The starting design was a 90-residue minibinder set against a bacterial peptidase A2 domain-containing protein.

Target sequence: MPRNWASFPSFSLPVISLRVGGTIVRALVDTGASQSLVDPRLVKQLDLEREGLGWIVGIQTVPIQVPLVTVRGAAIGRCPLKPFKAGIIDLTNLRIGVQLVLGVNAFRGYRLQFNFAQGKLYLLS

Starting binder sequence: MFNKGFLSKEEVAEILYLLARPLNPHQKVIYYDENGEEVSKEEFLDKRDGVEILNLVINISEDGNTKDFEVEVRLKSGRVIKLRGRVEWQ

Predicted starting complex, target first:
């Protein structure tokens, strides 16, 4: 059975390493967010094309409009994610070293299991 | 972000907020007790004080508009229980 999990530090924020095409990306899994976010440096590294604008709700209640891309070829372990849209925004202000935030839209129709003692996030179908 | 071992109900609430919170003001969280009966958030959390969180399972609907969660916890007694909630539009 192909590996269906990624590691994160035990009893900590679920920051994982995730394959996107041929690149390993550090991502925060944030199932409390409806929309995924991607750092502009990763957009450049992956050569993603902008596909118009979208709205995200920032820390403040005022929505902001950001450029969108589609992230394709992402996988947790060897289990592929469906393509998902992400808003381009500078993520260095989070100060957790991630280039990608995976919101609910990256996991539509999936079941996730966070095992905090093992520090593993499982993608279940 | 949180300590190994037993957590206060405030720490449990923080984990649930991070991973299972409503996605917008038009969504709500519905909490269930171990018998599947709807309970208040306060009653749900009162049973969590002094627990060890073992697993969190989140099911996300195909359209992304609802999610179910199950929290598996170990109580101070050593007993393991599962508790459930649901986040959905209005």
């Amino acid at each position: 059975m192909p590996r269906n999990w990624a590691s994160f530090p035990s009893f900590s924020l679920p920051v994982i390493s995730l394959r996107v095409g041929g690149t390993i990306v550090r991502a925060l899994v944030d199932t409390g967010a409806s929309q995924s976010l991607v750092d502009p440096r990763l957009v450049k590294q992956l050569d993603l094309e902008r596909e118009g604008l979208g709205w995200i709700v920032g820390i403040q209640t005022v929505p902001i409009q950001v450029p969108l891309v589609t992230v394709r070829g992402a996988a947790i372990g060897r289990c592929p994610l469906k393509p998902f849209k992400a808003g381009i925004i500078d993520l260095t202000n989070l100060r957790i070293g991630v280039q990608l935030v995976l919101g609910v839209n990256a996991f539509r129709g999936y079941r996730l299991q966070f095992n905090f003692a093992q520090g593993k996030l499982y993608l279940l179908s | 972000m949180f300590n190994k071992g037993f957590l206060s109900k405030e720490e449990v609430a923080e984990i649930l907020y991070l991973l299972a919170r409503p996605l917008n003001p038009h969504q709500k969280v519905i909490y269930y007790d171990e018998n599947g009966e709807e309970v208040s958030k306060e009653e749900f959390l009162d049973k969590r004080d002094g627990v060890e969180i073992l697993n969190l399972v989140i099911n996300i609907s195909e359209d992304g508009n609802t999610k179910d969660f199950e929290v598996e916890v170990r109580l101070k007694s050593g007993r393991v229980i599962k508790l459930r909630g649901r986040v959905e539009w209005q």

All structures and binding outcomes described here were computed, and none was checked by experiment.

The binder's second strand, from Leu54 to Ser61, paired through backbone hydrogen bonds with the target's Gly109 to Phe116. Along it, Leu56 and Ile58 lay against target Phe114, and Ile60 against target Val104 and Phe107. Leu18 and Leu19 in the binder's first helix met target Leu13, Thr31 and Phe114, while its N-terminal loop rested near target Phe11. Salt bridges joined binder Arg21 to target Asp30 and binder Glu62 to target Lys82. Each variant was compared with the baseline, the best design up to that point.

## Variant 1

Lys4 to Gln and Pro22 to Ser, both in loops, were predicted to be harmless. Gln4 gave up the lysine's contact with target Phe11, and Ser22 only grazed target Gly32, as proline had. Binder Phe2 also left target Phe11 and Phe116, suggesting that these N-terminal contacts mattered little. The baseline was kept.

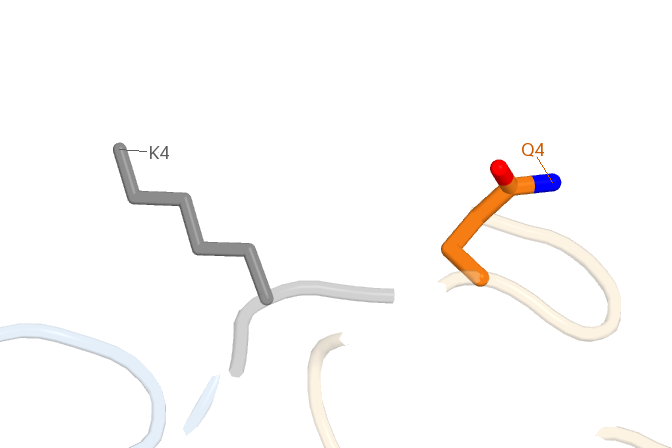
Lys4 to Gln, with the old binder overlaid on the new pose and no target residue near enough to draw; close-ups show old side chains in gray, new ones in orange and target residues in blue. Throughout, dashed lines are the polar contacts of just the one model drawn; a bond that most other predictions lack is treated as absent in the text.

## Variant 2

Leu18 to Ile in the helix, with Leu54 to Asn and Leu56 to Asp in the second strand, was predicted to impair binding severely. No reliable complex emerged, and the variant was dropped. Leu18 had touched target Leu13, while Leu54 and Leu56 had paired with the backbone of target Phe116 and Phe114. Putting a charge against the Phe114 ring was a plausible cause, though no substitution was isolated.

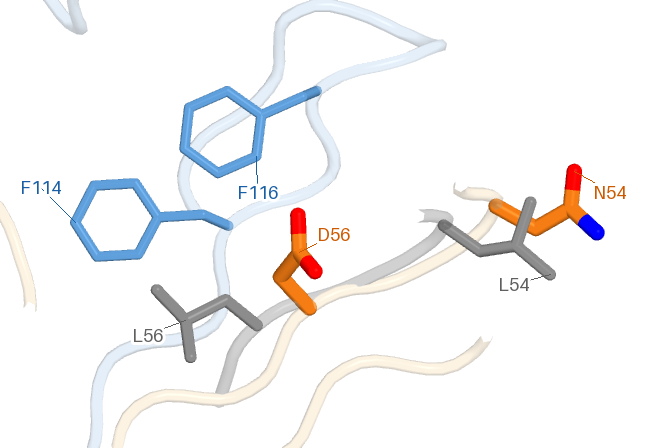
Leu56 to Asp and Leu54 to Asn, with target Phe114 and Phe116.

## Variant 3

Together, Leu18 to Glu in the helix and Asp63 to Phe in a loop were predicted to destabilize the complex. Glu18 still reached target Leu13 but brought a negative charge close to target Asp30. Phe63, like the aspartate, only brushed target Arg108, so repulsion at position 18 seemed the likelier explanation. Neither was kept.

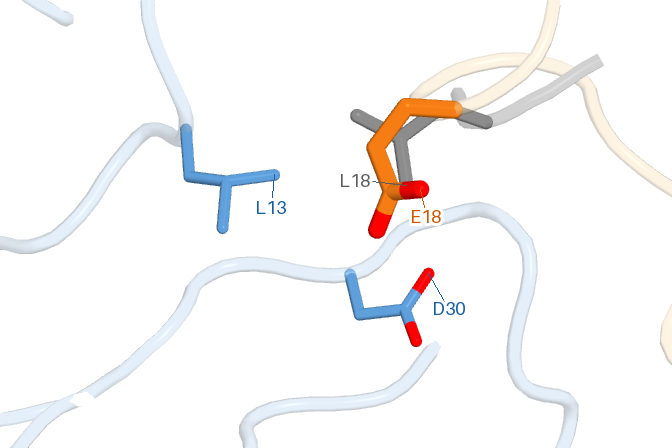
Leu18 to Glu, with target Leu13 and Asp30.

## Variant 4

Leu19 to Gln in the helix and Glu52 to Lys in the second strand left predicted binding about the same. Gln19 retained the leucine's contacts with target Thr31 and Phe114, and its amide added hydrogen bonds to Thr31 and the target's Val29 backbone. Lys52 settled against target Phe11. The new bonds may only have repaid the cost of taking an amide out of water. The baseline stood.

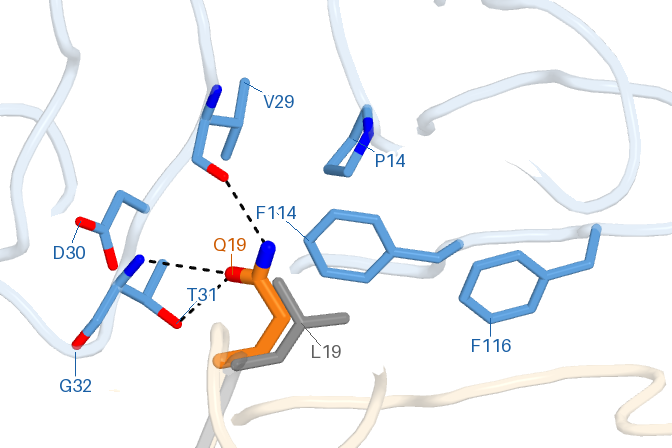
Leu19 to Gln, with target residues including Val29, Thr31 and Phe114.

## Variant 5

Phe2 to Trp and Gly64 to Tyr in loops, with Ile58 to Thr in the second strand, were predicted to be very harmful. The binder could not be placed with confidence, and the variant was discarded. Phe2 had lain against target Phe11, Ser12 and Phe116, Ile58 against target Thr31 and Phe114, and Gly64 near target Val104 and Arg108. A tyrosine might not have fitted where glycine did, but the cause remained unresolved.

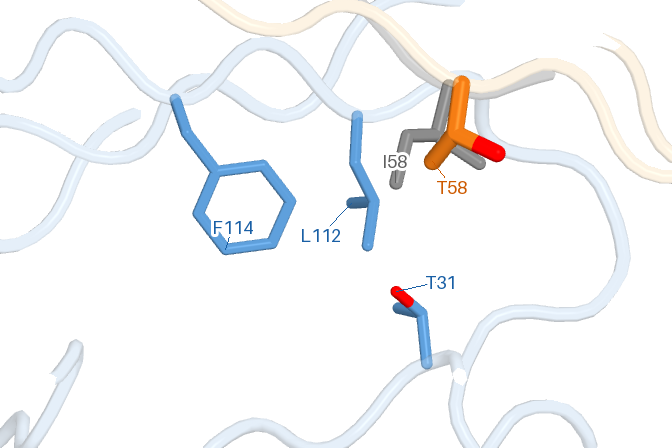
Ile58 to Thr, with target Thr31, Leu112 and Phe114.

## Variant 6

No clear change in binding was predicted for Lys4 to Arg in the N-terminal loop with Leu19 to His in the helix. Arg4 largely withdrew from target Phe11. His19 hydrogen-bonded to target Thr31 and stayed against Phe114, so this partly polar site seemed to accept a polar ring as readily as leucine. The starting design remained the baseline.

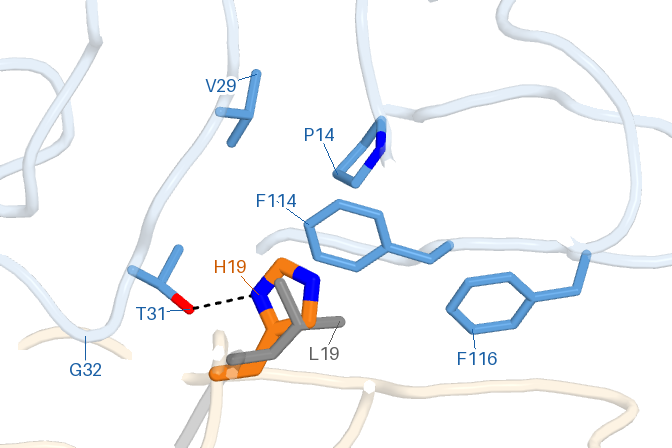
Leu19 to His, with target residues including Thr31 and Phe114.

## Variant 7

Leu18 to Phe in the helix, with Val57 to Thr and Ser61 to Asp in the second strand, was predicted to improve binding. Where leucine had reached only target Leu13, Phe18 also covered Pro14, Leu28 and Asp30, and its backbone bonded to target Gly32. Thr57 kept target Arg111 but lost Gln113, Asp61 preserved the backbone bond to target Gly109, and binder Arg21 lost its salt bridge. The ring's wider coverage of a mostly nonpolar patch was the most visible gain, though credit could not be assigned to it alone. All three substitutions entered the baseline.

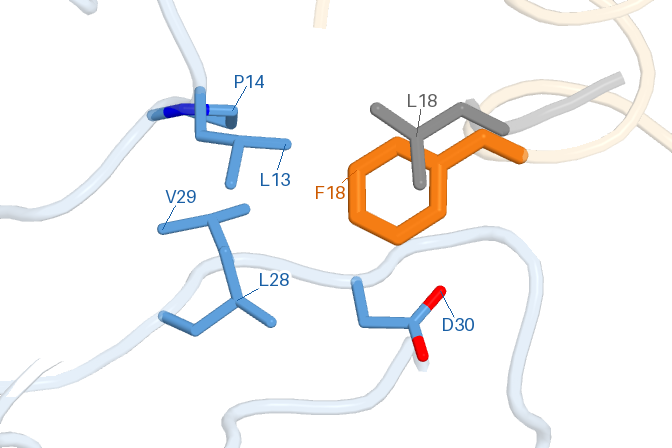
Leu18 to Phe, with target Leu13, Pro14, Leu28, Val29 and Asp30.

## Variant 8

Phe2 to Arg in the N-terminal loop and Leu56 to Met in the second strand were predicted to be harmless. Arg2 let go of target Phe11 and Phe116. Met56 maintained the backbone pairing and side-chain contact with target Phe114 and extended to Phe116, as suited a flexible, nonpolar chain beside aromatic rings. With no net gain, neither was adopted.

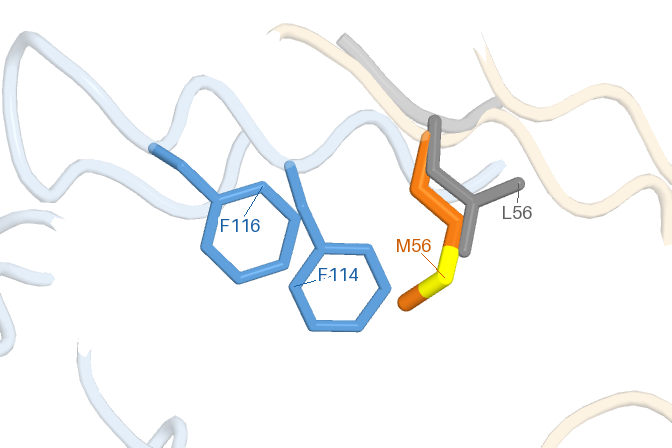
Leu56 to Met, with target Phe114 and Phe116.

## Variant 9

Phe18 to Leu in the helix, plus Ile60 to Met and Asp61 to Glu in the second strand, was predicted to impair binding. The binder moved, and Leu18 and Glu61 both lost hold of the target. Met60 left target Val104 and Phe107 for Thr31 and Phe114, and paired with target Leu112 instead of Gly109 and Tyr110. This suggested that the strand had slipped out of register, perhaps for want of the branched isoleucine. The baseline was unchanged.

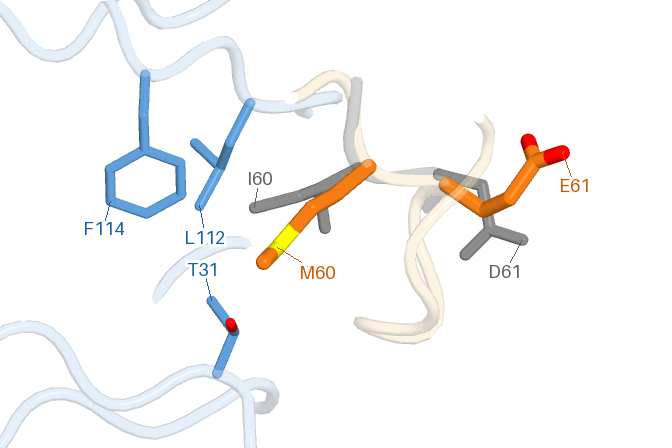
Ile60 to Met and Asp61 to Glu, with the old binder overlaid on the new pose and target Thr31, Leu112 and Phe114 drawn.

## Variant 10

The combination of Phe2 to Met in the N-terminal loop with Asn55 to Leu and Ile60 to Leu in the second strand was predicted to be harmful. Met2 only skimmed target Phe11 and Phe116, and Leu55 could not reproduce the asparagine's hydrogen bond to target Asn115. Leu60 held target Phe107 but lost Val104, Leu112 and the backbone pairing, while binder Asp61 and Glu62 also lost their partners. Isoleucine's shape and preference for strands may have secured this end, although both failed replacements came with other substitutions. The variant was set aside.

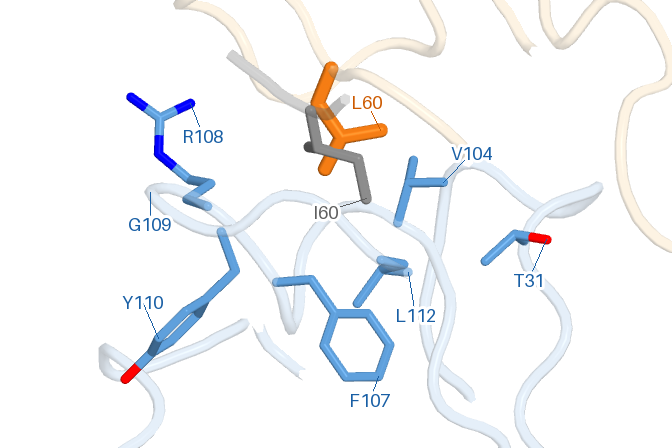
Ile60 to Leu, with target residues including Val104, Phe107, Gly109, Tyr110 and Leu112.

## Variant 11

Leu19 to Gln in the helix and Thr57 to Arg in the second strand made little difference to predicted binding. The binder sat differently, with Gln19 only loosely near target Thr31 to Ala33 and away from Phe114. Arg57 lost the threonine's contact with target Arg111, possibly through like-charge repulsion. The contacts did not explain why these losses were tolerated, and the baseline stayed.

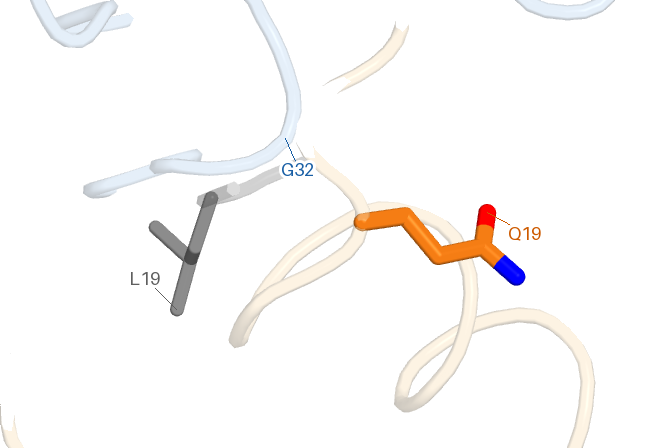
Leu19 to Gln, with the old binder overlaid on the new pose and target Gly32 drawn.

## Variant 12

Two loop substitutions, Lys4 to Arg and Gly64 to Ala, were predicted to destabilize the complex. Arg4 left target Phe11, and Ala64 lost glycine's faint contact with target Val104 and Arg108. As the binder repositioned, its Leu54 unpaired from target Phe116. Arg4 had been tolerated in variant 6, so suspicion fell on position 64, where the loop may need backbone angles that favor glycine. Neither was carried forward.

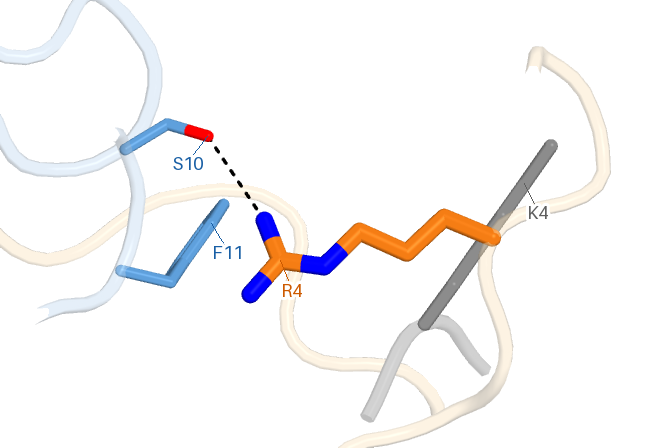
Lys4 to Arg, with the old binder overlaid on the new pose and target Ser10 and Phe11 drawn.

## Variant 13

Phe18 to Leu in the helix and Leu23 to Pro in the following loop were predicted to be harmless. Leu18 kept the backbone bond to target Gly32 but none of the ring's contacts, and Pro23 retained target Ala33 and Ser34 while losing Gly32 and Val104. This cautioned against crediting Phe18 alone for variant 7, and pointed to the strand substitutions in variant 9. The baseline was retained.

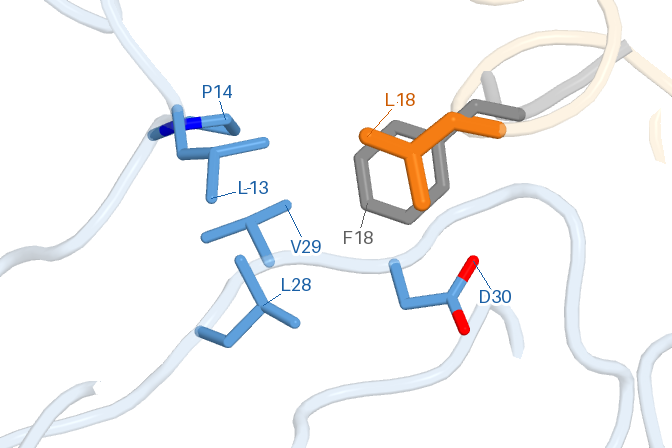
Phe18 to Leu, with target Leu13, Pro14, Leu28, Val29 and Asp30.

## Variant 14

Predicted binding held level with Leu19 to Val in the helix and Leu23 to Glu in the following loop. The shorter Val19 no longer reached target Phe114, and Glu23 left the target's Gly32 to Ser34 and Val104. Binder Arg21 regained its salt bridge with target Asp30, which may have compensated. Neither leucine appeared essential, but both stayed in the baseline.

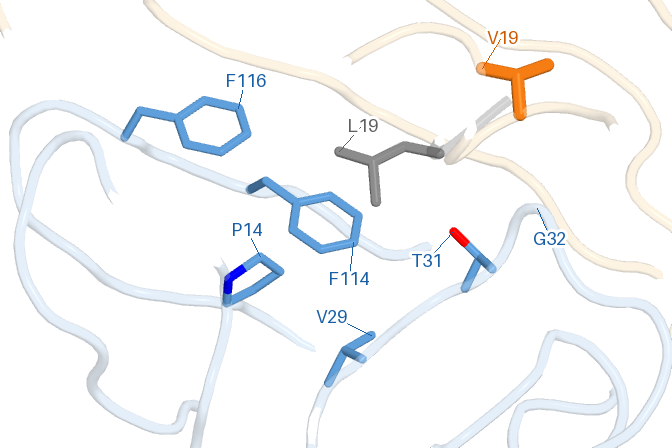
Leu19 to Val, with target residues including Thr31, Gly32 and Phe114.

## Variant 15

Leu19 to Gln in the helix, paired with Glu62 to Gln in the loop after the second strand, was predicted to be neutral. Gln19 traded contact with target Phe114 for added hydrogen bonds to target Val29 and Thr31. Gln62 replaced the salt bridge to target Lys82 with a hydrogen bond, suggesting that the charge was dispensable. The baseline did not change.

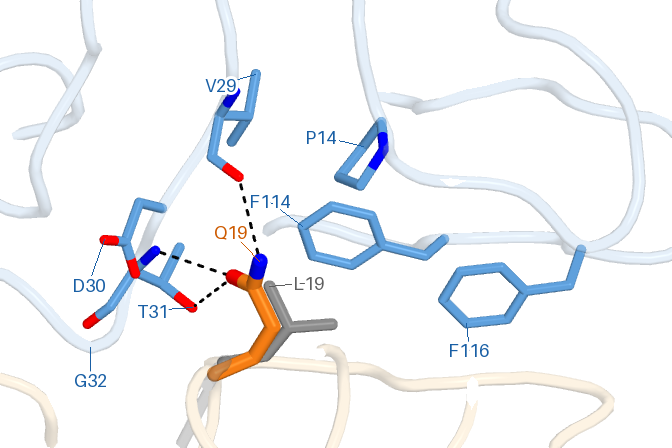
Leu19 to Gln, with target residues including Val29, Thr31 and Phe114.

## Variant 16

Ile58 to Asp in the second strand and Thr66 to Ile in the following loop were predicted to stabilize the complex. In an altered pose, Asp58 lost target Phe114 but hydrogen-bonded to target Thr31 and remained paired with Leu112. Ile66 rested firmly on target Val104, which threonine had only grazed. That nonpolar match was a plausible source of the gain. The tolerance of aspartate also argued against polarity at position 58 alone explaining variant 5. Both substitutions joined the baseline.

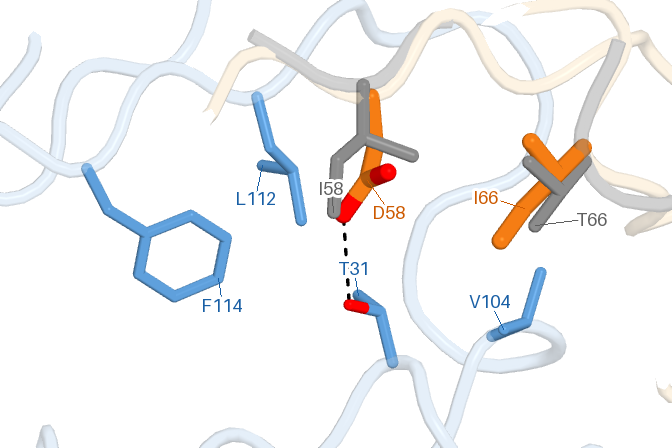
Ile58 to Asp and Thr66 to Ile, with target Thr31, Val104, Leu112 and Phe114.

## Variant 17

Asn3 to Lys in the N-terminal loop and Asp58 to Ile in the second strand were predicted to improve binding. The binder moved again. Lys3 formed a backbone bond with target Phe11 where asparagine had been free, and binder Phe2 gained target Pro14 and Phe116. Ile58 gave up the hydrogen bond to target Thr31 and recovered Phe114. Either the better-seated N-terminus or the restored nonpolar contact could have helped, and the result implied that Asp58 was not needed for the preceding gain. Both were kept.

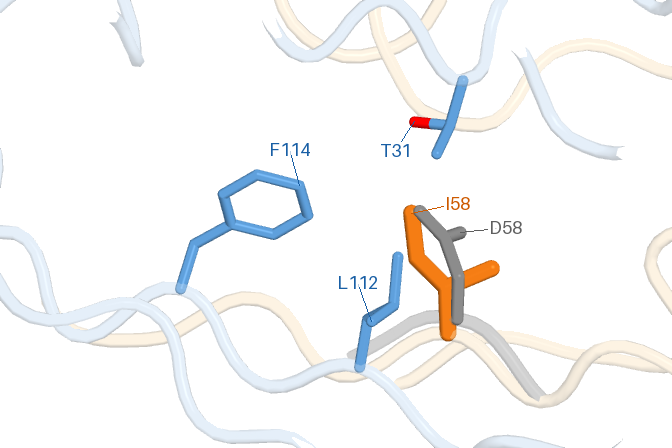
Asp58 to Ile, with target Thr31, Leu112 and Phe114.

## The final design

Variant 17 was the best overall, with a confidently modelled interface and predicted binding far better than at the start. It carried Asn3 to Lys, Leu18 to Phe, Val57 to Thr, Ser61 to Asp and Thr66 to Ile.

Final binder sequence: MFKKGFLSKEEVAEILYFLARPLNPHQKVIYYDENGEEVSKEEFLDKRDGVEILNLTINIDEDGNIKDFEVEVRLKSGRVIKLRGRVEWQ

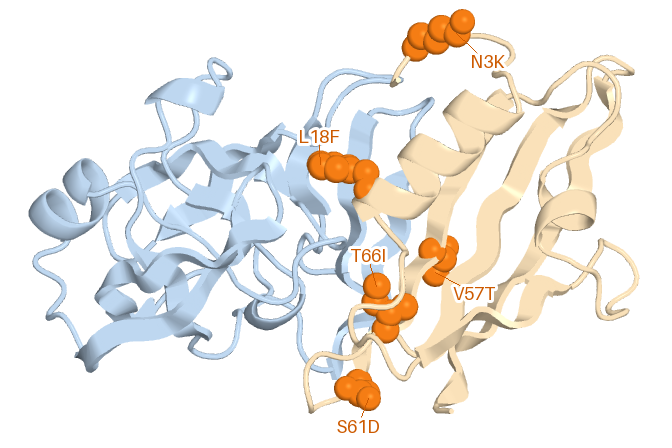
The whole final complex, with the target in pale blue, the binder in pale orange and side chains that differ from the start as orange spheres.

## What the predictions favored

The predictions favored a binder strand paired in register with the target's Gly109 to Phe116 and lined with nonpolar side chains. These were leucine or methionine at binder position 56 and isoleucine at 58 against target Phe114, and isoleucine at 60 against target Val104, Phe107 and Leu112. Position 58 also accepted aspartate, which could bond to target Thr31.

Around that strand, the best design placed Ile66 on target Val104, Phe18 over target Leu13, Pro14 and Leu28, and the backbone of Lys3 against target Phe11, though none was tested alone. Binder positions 2, 4, 19 and 23 tolerated varied side chains, and extra hydrogen bonds at 19 brought no predicted gain.

The changes to avoid, each inferred from combined substitutions, were an acid at binder position 18 beside target Asp30, polar or charged replacements for Leu54 and Leu56, even conservative replacements for Ile60, and larger residues in place of Gly64.